# Mutations in an antibody Fv directed at a cupin domain protein

The target is an (S)-ureidoglycine aminohydrolase cupin domain-containing protein from Pseudomonadota, and the sequence used may represent one domain of it.

Target sequence: MSIANIMVYGQKLPAVEESRPDATKIIAGDPLQRTWNYYESSDGKLYSGIWEAEPGTWRINYDEAEYCIILEGQSRLTDEHGAVLELRPGSAIFIPPGFKGTWEVVTRTRKHYVIYL

Starting Fv, heavy-chain and light-chain variable domains: VH: QVQLQQSGAELMKPGASVKISCKATGYDITDDRTEWVKQRPGHGLEWIGEIFPDDGFTNYNEKFKGKATFTADTSSNTAYMQLSSLTSEDSAVYYCARFAIKDSRAIDYWGQGTSVTVSS VL: DIKMTQSPSSMYASLGERVTITCKASQDISGFVSWFQQKPGKSPKTLIYRASNLFDGVPSRFSGSGSGQDYSLTISSLEYEDMGIYYCLQGFRLPMTFGSGTKLEIK

In silico complex, binder last:
């Protein structure tokens, strides 16, 4: 194992995957998502890469755990009780399994993520 | 032929509550969102909020939180809005409307409106 | 909240005239604008959705255009039955917000 095996996010981009949240979960906007997934563990449980989304709001229900850091743009998380967490460049968060609420992309948002299933 | 039929006009006293019904025909309300809109002379149209009747998920305009409550009865294909603690500011015409999730992704059909008058 | 600035607030026009009503959003709404017509004593009726799509049963003299923050509704040749109040609505971000309306009268 060498330095050549270390992934530097933003370099040697993997293939981009474009998607949208399920139409029944979209509340507002047209949140086109782009994902550059750098790493998948051999057991398929750990994922890490870059995610970007266009403005929109959709319902989320996390069965997985996620660490992410916001690099660009502004987003908001809102829970089932209406409490809001603002996300800006430099915001580093851990979203535990079982979180339900909404993700609002206010301006095009880019994050680095680590997801454990 | 999509149609939204609302309950009739209401004359209410201050402090009371009223429940407005919106019966849908020509589509299943679990497939689409139901929007609620207030119209008062001099105030134009105001979006009150919406309900996803399949699981009861709701969004409220912050201005109407605590005032309006949305429910739905999928067995009767009917959405409801309750207005609580009525004041003269709540005198208006209230509309329900369909937001077509898989078609236009916009409001397309409107109910006929329900007039609520709050007397002092 | 996204503010929708609708103009004019009222206007008079002649039969057969081309009429244009505008809405300016306080931010980019990516074409998530609808247009409604309301005749006296009636509920609103949808004319246009997502900026430029003509709703079923609406006469082809109605059209919508625009992008970004700037949108318009056009009636290519005004007819008597087009008299009423016109509203725009943005659905790009909650809360959904309406323009203040344009009253269209035939002179």
């Amino acid at each position: 194992m060498s330095i050549a095996n270390i992934m530097v996010y933003g370099q040697k981009l993997p293939a981009v995957e474009e998607s949208r949240p399920d139409a029944t979960k979209i509340i507002a906007g047209d949140p086109l998502q782009r994902t550059w997934n750098y790493y998948e563990s051999s057991d398929g449980k750990l994922y890490s890469g870059i995610w970007e989304a266009e403005p929109g709001t959709w319902r989320i229900n996390y069965d997985e755990a996620e660490y992410c850091i916001i690099l660009e743009g502004q987003s908001r998380l809102t829970d089932e009780h209406g409490a809001v967490l603002e996300l800006r460049p430099g915001s580093a968060i851990f979203i535990p399994p079982g979180f339900k609420g909404t993700w609002e992309v206010v301006t095009r948002t880019r994050k680095h993520y680590v997801i454990y299933l | 032929q999509v149609q939204l039929q609302q309950s009739g006009a209401e004359l209410m006293k201050p402090g009371a509550s009223v429940k407005i019904s919106c019966k849908a025909t020509g589509y299943d309300i679990t497939d689409d969102r139901t929007e609620w809109v207030k119209q008062r002379p001099g105030h134009g149209l105001e979006w009150i909020g919406e309900i996803f009747p399949d699981d009861g998920f709701t969004n409220y305009n912050e201005k109407f939180k605590g005032k309006a409550t949305f429910t739905a009865d999928t067995s009767s294909n009917t959405a409801y809005m309750q207005l609580s603690s009525l004041t003269s500011e709540d005198s208006a015409v209230y509309y329900c409307a369909r937001f077509a999730i898989k078609d236009s992704r916009a409001i397309d059909y409107w109910g006929q409106g329900t007039s609520v008058t709050v007397s002092s | 909240d996204i503010k929708m600035t609708q103009s004019p607030s009222s206007m008079y026009a002649s039969l057969g005239e081309r009429v244009t009503i505008t809405c300016k959003a306080s931010q980019d709404i990516s074409g998530f604008v609808s247009w409604f017509q309301q005749k006296p004593g009636k509920s609103p009726k949808t004319l246009i959705y997502r900026a430029s799509n003509l709703f079923d049963g609406v006469p082809s003299r109605f059209s919508g255009s625009g992008s970004g923050q700037d949108y318009s509704l056009t009636i290519s040749s005004l007819e008597y039955e087009d008299m009423g109040i016109y509203y725009c609505l943005q659905g790009f971000r909650l809360p959904m917000t309406f323009g203040s309306g344009t009253k269209l009268e035939i002179k």

The site on the target comprises a helical stretch (Ala23 to Lys25), the loop that follows (Ile26 to Asp30), the loop residue Pro55, and the strand residues Arg59, Arg76, Thr102, Glu104 and Val106. Residues are numbered sequentially along each chain, without an antibody numbering scheme. All structures and outcomes are computational predictions, untested by experiment. Each mutant is built on and compared with the current lead, which is initially the starting Fv.

Mutant 1. Heavy-chain Phe52Gly and Arg105Lys are combined with light-chain Arg93Tyr. Phe52 grazes target Thr24, Ile26, Ile27 and Arg59. Arg105 hydrogen-bonds to the backbone of target Gly29 and forms a salt bridge with Asp30, while Arg93 pairs with target Glu104 and both packs against and hydrogen-bonds to Val106. The combination is predicted to be strongly deleterious. No reliable complex emerges, and the loss cannot be assigned to any one mutation.

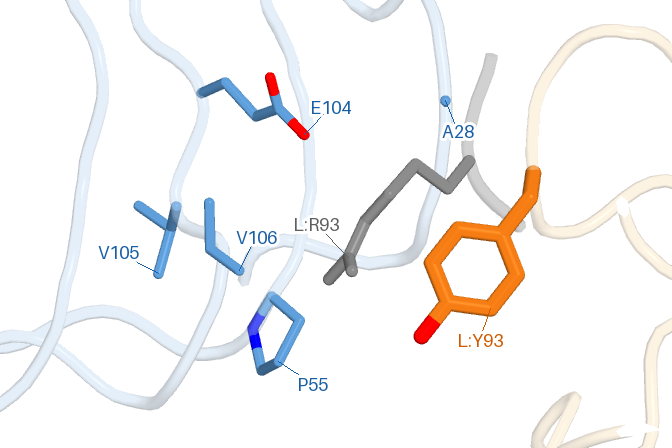
Light-chain Arg93Tyr is shown near target Glu104 and Val106, with the old side chain in gray, the new one in orange and target residues in blue. Only one of the repeated predictions is pictured each time, with dashes for its possible hydrogen bonds; only those that persist from model to model count as bonds in the text.

Mutant 2. This mutant carries heavy-chain Ile101Val and Arg105Gln with light-chain Phe92Thr. Ile101 lightly contacts target Ala23 and Thr24, and Arg105 engages Gly29 and Asp30. Phe92 lies against target Gly29 and Pro55 and shares a backbone-to-backbone hydrogen bond with Gly29. The predicted effect is severely deleterious, with no dependable binding mode. Threonine may be too small to cover the surface under the ring, although this mutation is not tested alone.

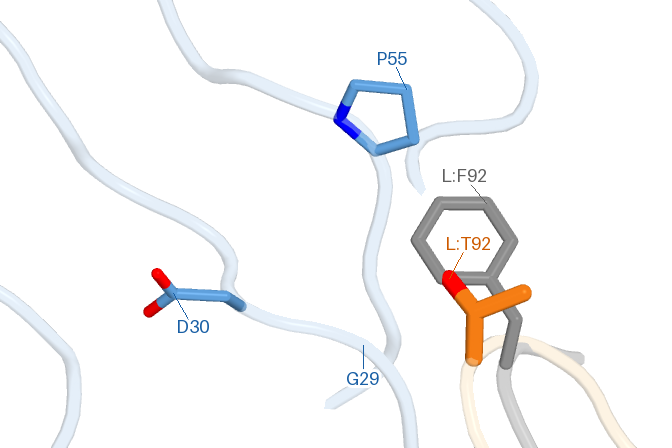
Light-chain Phe92Thr is shown with target Gly29, Asp30 and Pro55.

Mutant 3. Light-chain Phe32Pro replaces a CDR-L1 ring that rests on target Gly29 and Asp30. This single mutation is predicted to be strongly deleterious, and the Fv can no longer be placed with confidence. Glycine leaves the target backbone exposed to a flat ring, so lost packing is a likely cause. Proline may also distort the antibody loop.

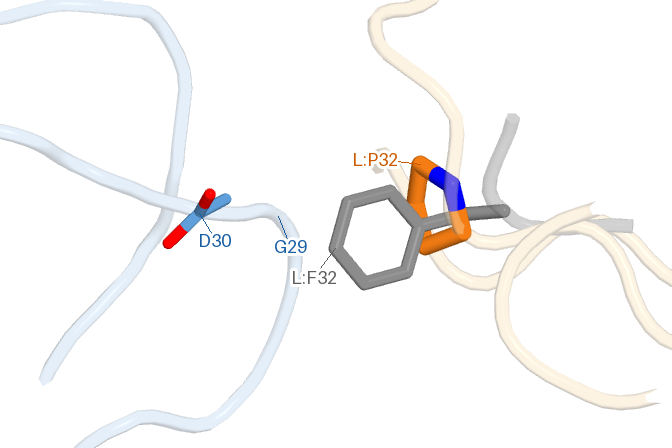
Light-chain Phe32Pro is shown beside target Gly29 and Asp30.

Mutant 4. Heavy-chain Arg33Asp alters a CDR-H1 residue that hydrogen-bonds to the backbone of target Ile26 and Ile27 and packs against Ile27. A large deleterious effect is predicted, leaving the arrangement of the complex uncertain. Arginine can donate hydrogen bonds to backbone carbonyls, whereas the short, negative aspartate probably can neither reach nor satisfy them.

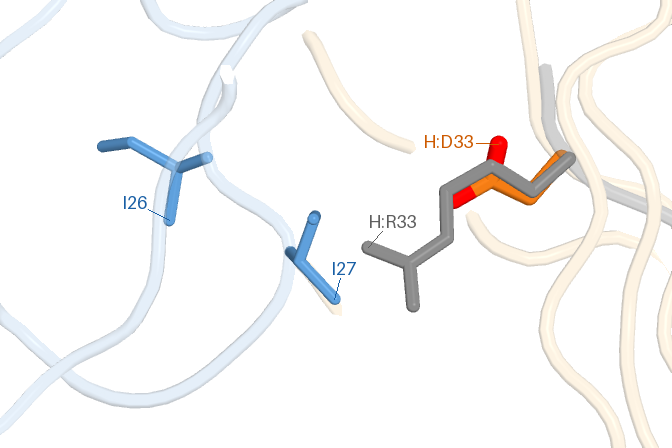
Heavy-chain Arg33Asp is shown with target Ile26 and Ile27.

Mutant 5. Heavy-chain Asp28Thr and Asp32Tyr accompany light-chain Gly91Asn. Neither aspartate makes a persistent target contact, and Gly91 only brushes target Ala28 and Gly29. The set is predicted to be beneficial, and all three mutations enter the current lead. The new residues add no contacts. Light-chain Arg93 loses its hydrogen bond to target Val106 and now lies near the like-charged Arg76. The contacts therefore do not explain the gain, which might reflect altered loop shape or reduced negative charge.

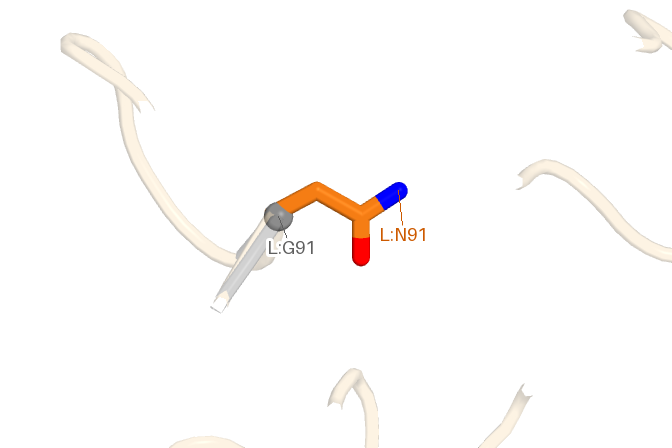
Light-chain Gly91Asn is shown, with no target residue close enough to be drawn.

Mutant 6. Heavy-chain Asp54Gly, Asp55Ala and Phe57Val all fall in CDR-H2. Asp54 is in slight contact with target Arg59, Asp55 forms a salt bridge with it, and Phe57 packs against target Ile27, Arg59 and Thr102. Together the mutations are predicted to be highly deleterious, and no credible docking is obtained. Removing both acids and the ring plausibly leaves Arg59 without a charge partner and with less cover, but the contributions are not separated.

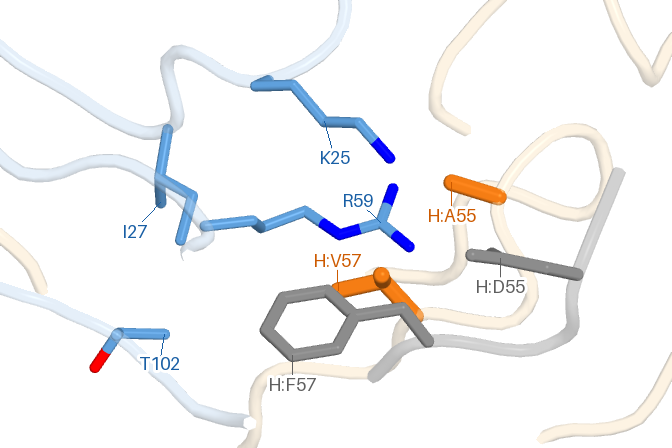
Heavy-chain Phe57Val and Asp55Ala are laid onto the earlier design's pose, near target Lys25, Ile27, Arg59 and Thr102.

Mutant 7. Heavy-chain Arg33Lys keeps the positive charge of the residue that bonds to the backbone of target Ile26 and Ile27. The prediction is deleterious, and the lead is retained. Lys33 makes only marginal contact with Ile27, and heavy-chain Arg105 also loses its hydrogen bond to target Gly29. Taken with Arg33Asp, this suggests that charge alone is insufficient and that the reach and multiple donors of the guanidinium group matter.

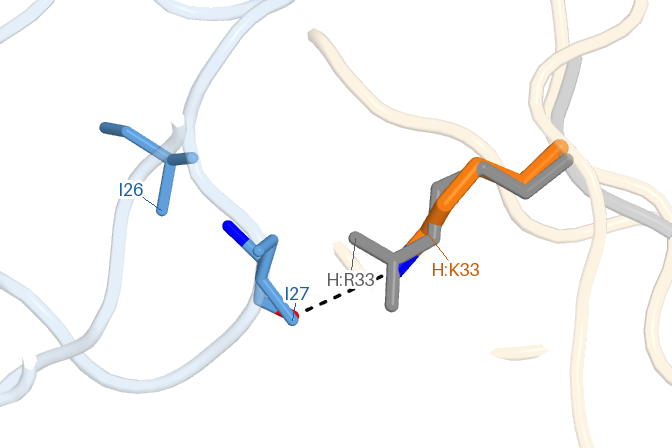
Heavy-chain Arg33Lys is shown beside target Ile26 and Ile27.

Mutant 8. Heavy-chain Phe57Trp and Arg105Asn are joined by light-chain Arg93Leu. Phe57 covers target Ile27, Arg59 and Thr102, Arg105 engages Gly29 and Asp30, and Arg93 pairs with Glu104 close to Arg76. The outcome is predicted to be strongly deleterious. With no trustworthy model of the complex, crowding by the larger ring cannot be distinguished from the loss of the two salt bridges.

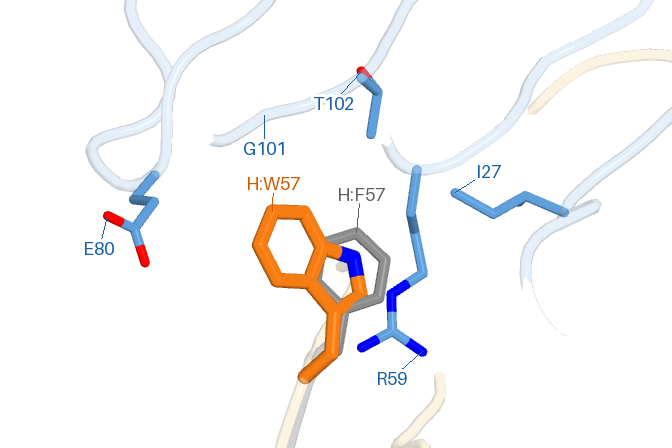
Heavy-chain Phe57Trp is shown with target Ile27, Arg59 and Thr102.

Mutant 9. Heavy-chain Phe52Trp enlarges a CDR-H2 ring that, in the current lead, packs against target Arg59. The mutation is predicted to be beneficial and is carried forward. Trp52 retains that contact and extends onto target Lys25 and Ile27, while heavy-chain Arg33 gives up its packing on Ile27. The broader indole probably fits better against the isoleucine and the aliphatic portions of the two basic side chains.

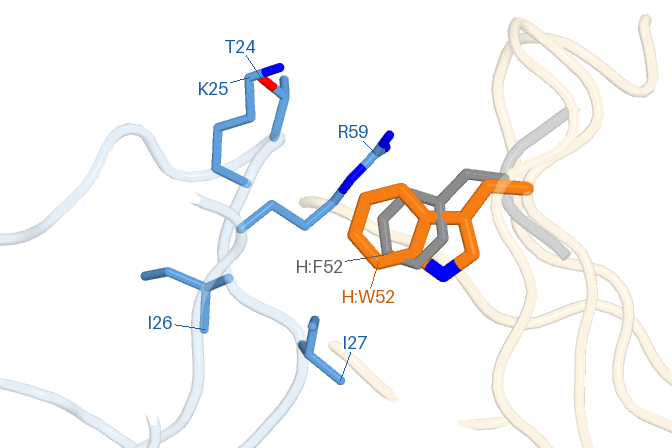
Heavy-chain Phe52Trp is shown among target Lys25, Ile27 and Arg59.

Mutant 10. Light-chain Phe32Arg puts a positive charge in place of the ring lying on target Gly29 and Asp30. It is predicted to be strongly deleterious. Arg32 packs against Asp30 and forms a salt bridge with it, but no longer covers Gly29. Heavy-chain Arg105 trades its hydrogen bond to Gly29 for packing on target Ile26. As with proline, the result suggests a need for a flat surface over Gly29, which an added ion pair does not replace.

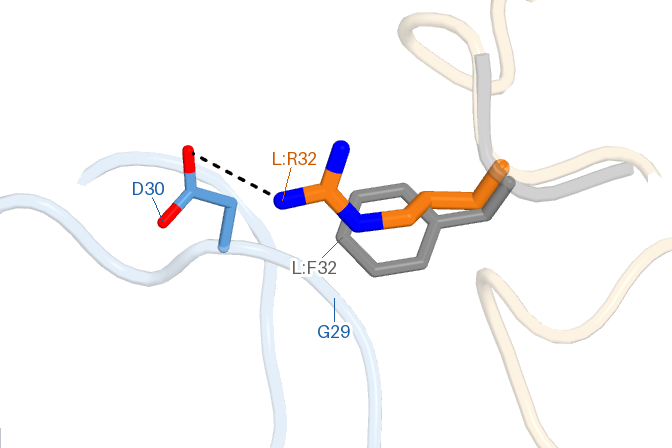
Light-chain Phe32Arg is shown with target Gly29 and Asp30.

Mutant 11. Heavy-chain Asp55Gly removes the carboxylate paired with target Arg59. The predicted consequence is severely deleterious. Gly55 has no lasting target contact, and the neighboring heavy-chain Asp54 takes over the salt bridge. This substitute evidently does not compensate, perhaps because its geometry is poorer or because glycine loosens the loop.

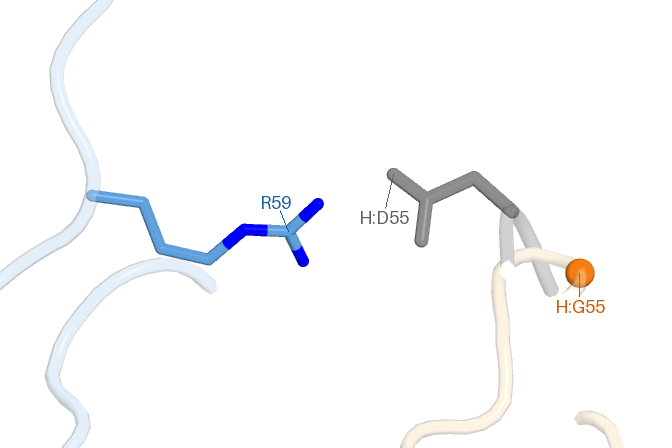
Heavy-chain Asp55Gly is shown near target Arg59.

Mutant 12. Heavy-chain Arg33Lys and Arg105Glu are combined with light-chain Phe92Tyr. In the current lead, Arg33 bonds to the backbone of target Ile27 and Arg105 to that of Gly29, while Phe92 bonds to Gly29 and packs on it and Pro55. The set is predicted to be strongly deleterious and yields no well-defined complex. Arg33Lys is already unfavorable alone, and Glu105 may be repelled by target Asp30. The effect of the tyrosine is unresolved.

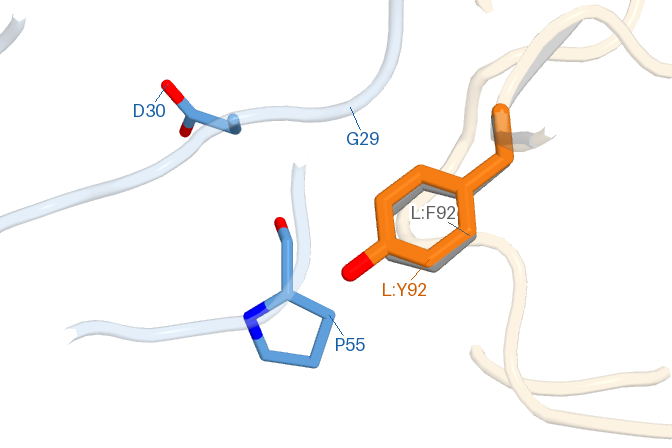
Light-chain Phe92Tyr is laid onto the earlier design's pose, beside target Gly29, Asp30 and Pro55.

Mutant 13. Heavy-chain Arg105Phe accompanies light-chain Asn91Trp and Arg93Ile. Arg105 bonds to target Gly29, Asn91 skims Ala28 and Gly29, and Arg93 pairs with Glu104 near Arg76. A deleterious effect is predicted. Phe105 packs on target Ile26, Trp91 remains peripheral, and Ile93 only grazes Glu104 and Val106. Heavy-chain Arg33 regains packing on target Ile27, and light-chain Leu94 gains it on Ala28. The added packing apparently fails to offset the lost polar contacts, possibly the Glu104 salt bridge in particular.

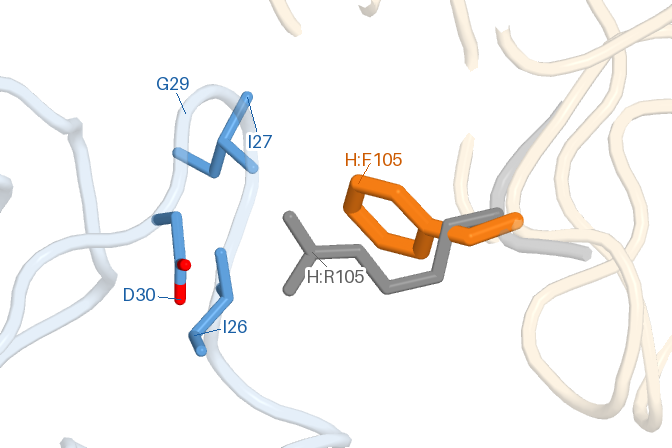
Heavy-chain Arg105Phe is shown with target Ile26, Ile27, Gly29 and Asp30.

Mutant 14. Heavy-chain Ala100Asp, Ile101Lys and Arg105Gln all lie in CDR-H3. Ala100 has no stable target contact, Ile101 brushes target Ala23 and Thr24, and Arg105 bonds to Gly29. The combination is predicted to be neutral, so the lead is unchanged. Asp100 and Lys101 remain as peripheral as the residues they replace, and Gln105 loses the hydrogen bond and just reaches target Ala23. That bond thus appears dispensable here, unless the other mutations compensate for it.

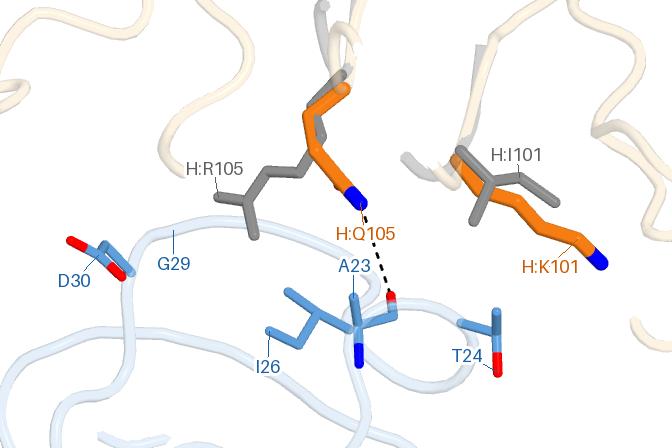
Heavy-chain Arg105Gln and Ile101Lys are shown near target Ala23, Thr24, Gly29 and Asp30.

The best design overall is mutant 9, which carries heavy-chain Asp28Thr, Asp32Tyr and Phe52Trp and light-chain Gly91Asn. It is predicted to be far better than the starting Fv, although its interface is modelled with only moderate confidence.

Final Fv: VH: QVQLQQSGAELMKPGASVKISCKATGYTITDYRTEWVKQRPGHGLEWIGEIWPDDGFTNYNEKFKGKATFTADTSSNTAYMQLSSLTSEDSAVYYCARFAIKDSRAIDYWGQGTSVTVSS VL: DIKMTQSPSSMYASLGERVTITCKASQDISGFVSWFQQKPGKSPKTLIYRASNLFDGVPSRFSGSGSGQDYSLTISSLEYEDMGIYYCLQNFRLPMTFGSGTKLEIK

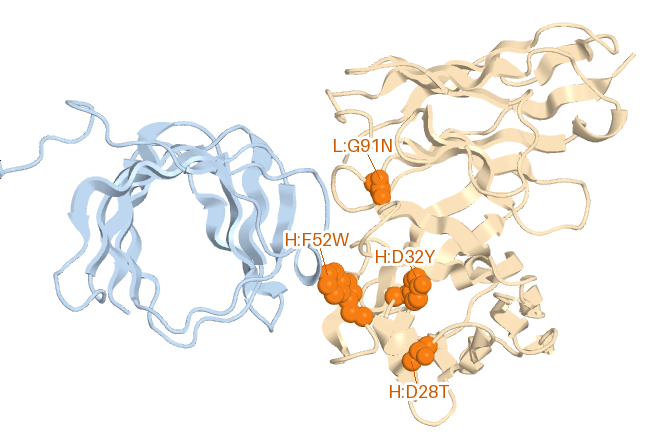
The whole final complex is shown with the target in pale blue, the binder in pale orange and the side chains that differ from the start as orange spheres.

The predictions favor a binder that holds the target's Ile26 to Asp30 loop and the nearby Arg59. Single mutations support arginine at heavy-chain 33 for the Ile27 backbone, tryptophan at heavy-chain 52 across Lys25, Ile27 and Arg59, aspartate at heavy-chain 55 opposite Arg59, and phenylalanine at light-chain 32 over Gly29 and Asp30. Heavy-chain Phe57 and light-chain Phe92 add aromatic packing, and light-chain Arg93 pairs with target Glu104. Keeping these three is favored, though they are changed only in combinations, and light-chain Leu94, on target Ile27, is never varied. Heavy-chain 100, 101 and 105 tolerate at least one joint replacement. The predictions disfavor substituting lysine or aspartate for heavy-chain Arg33, removing the acid at heavy-chain 55, or giving up the ring at light-chain 32, even in exchange for a new salt bridge.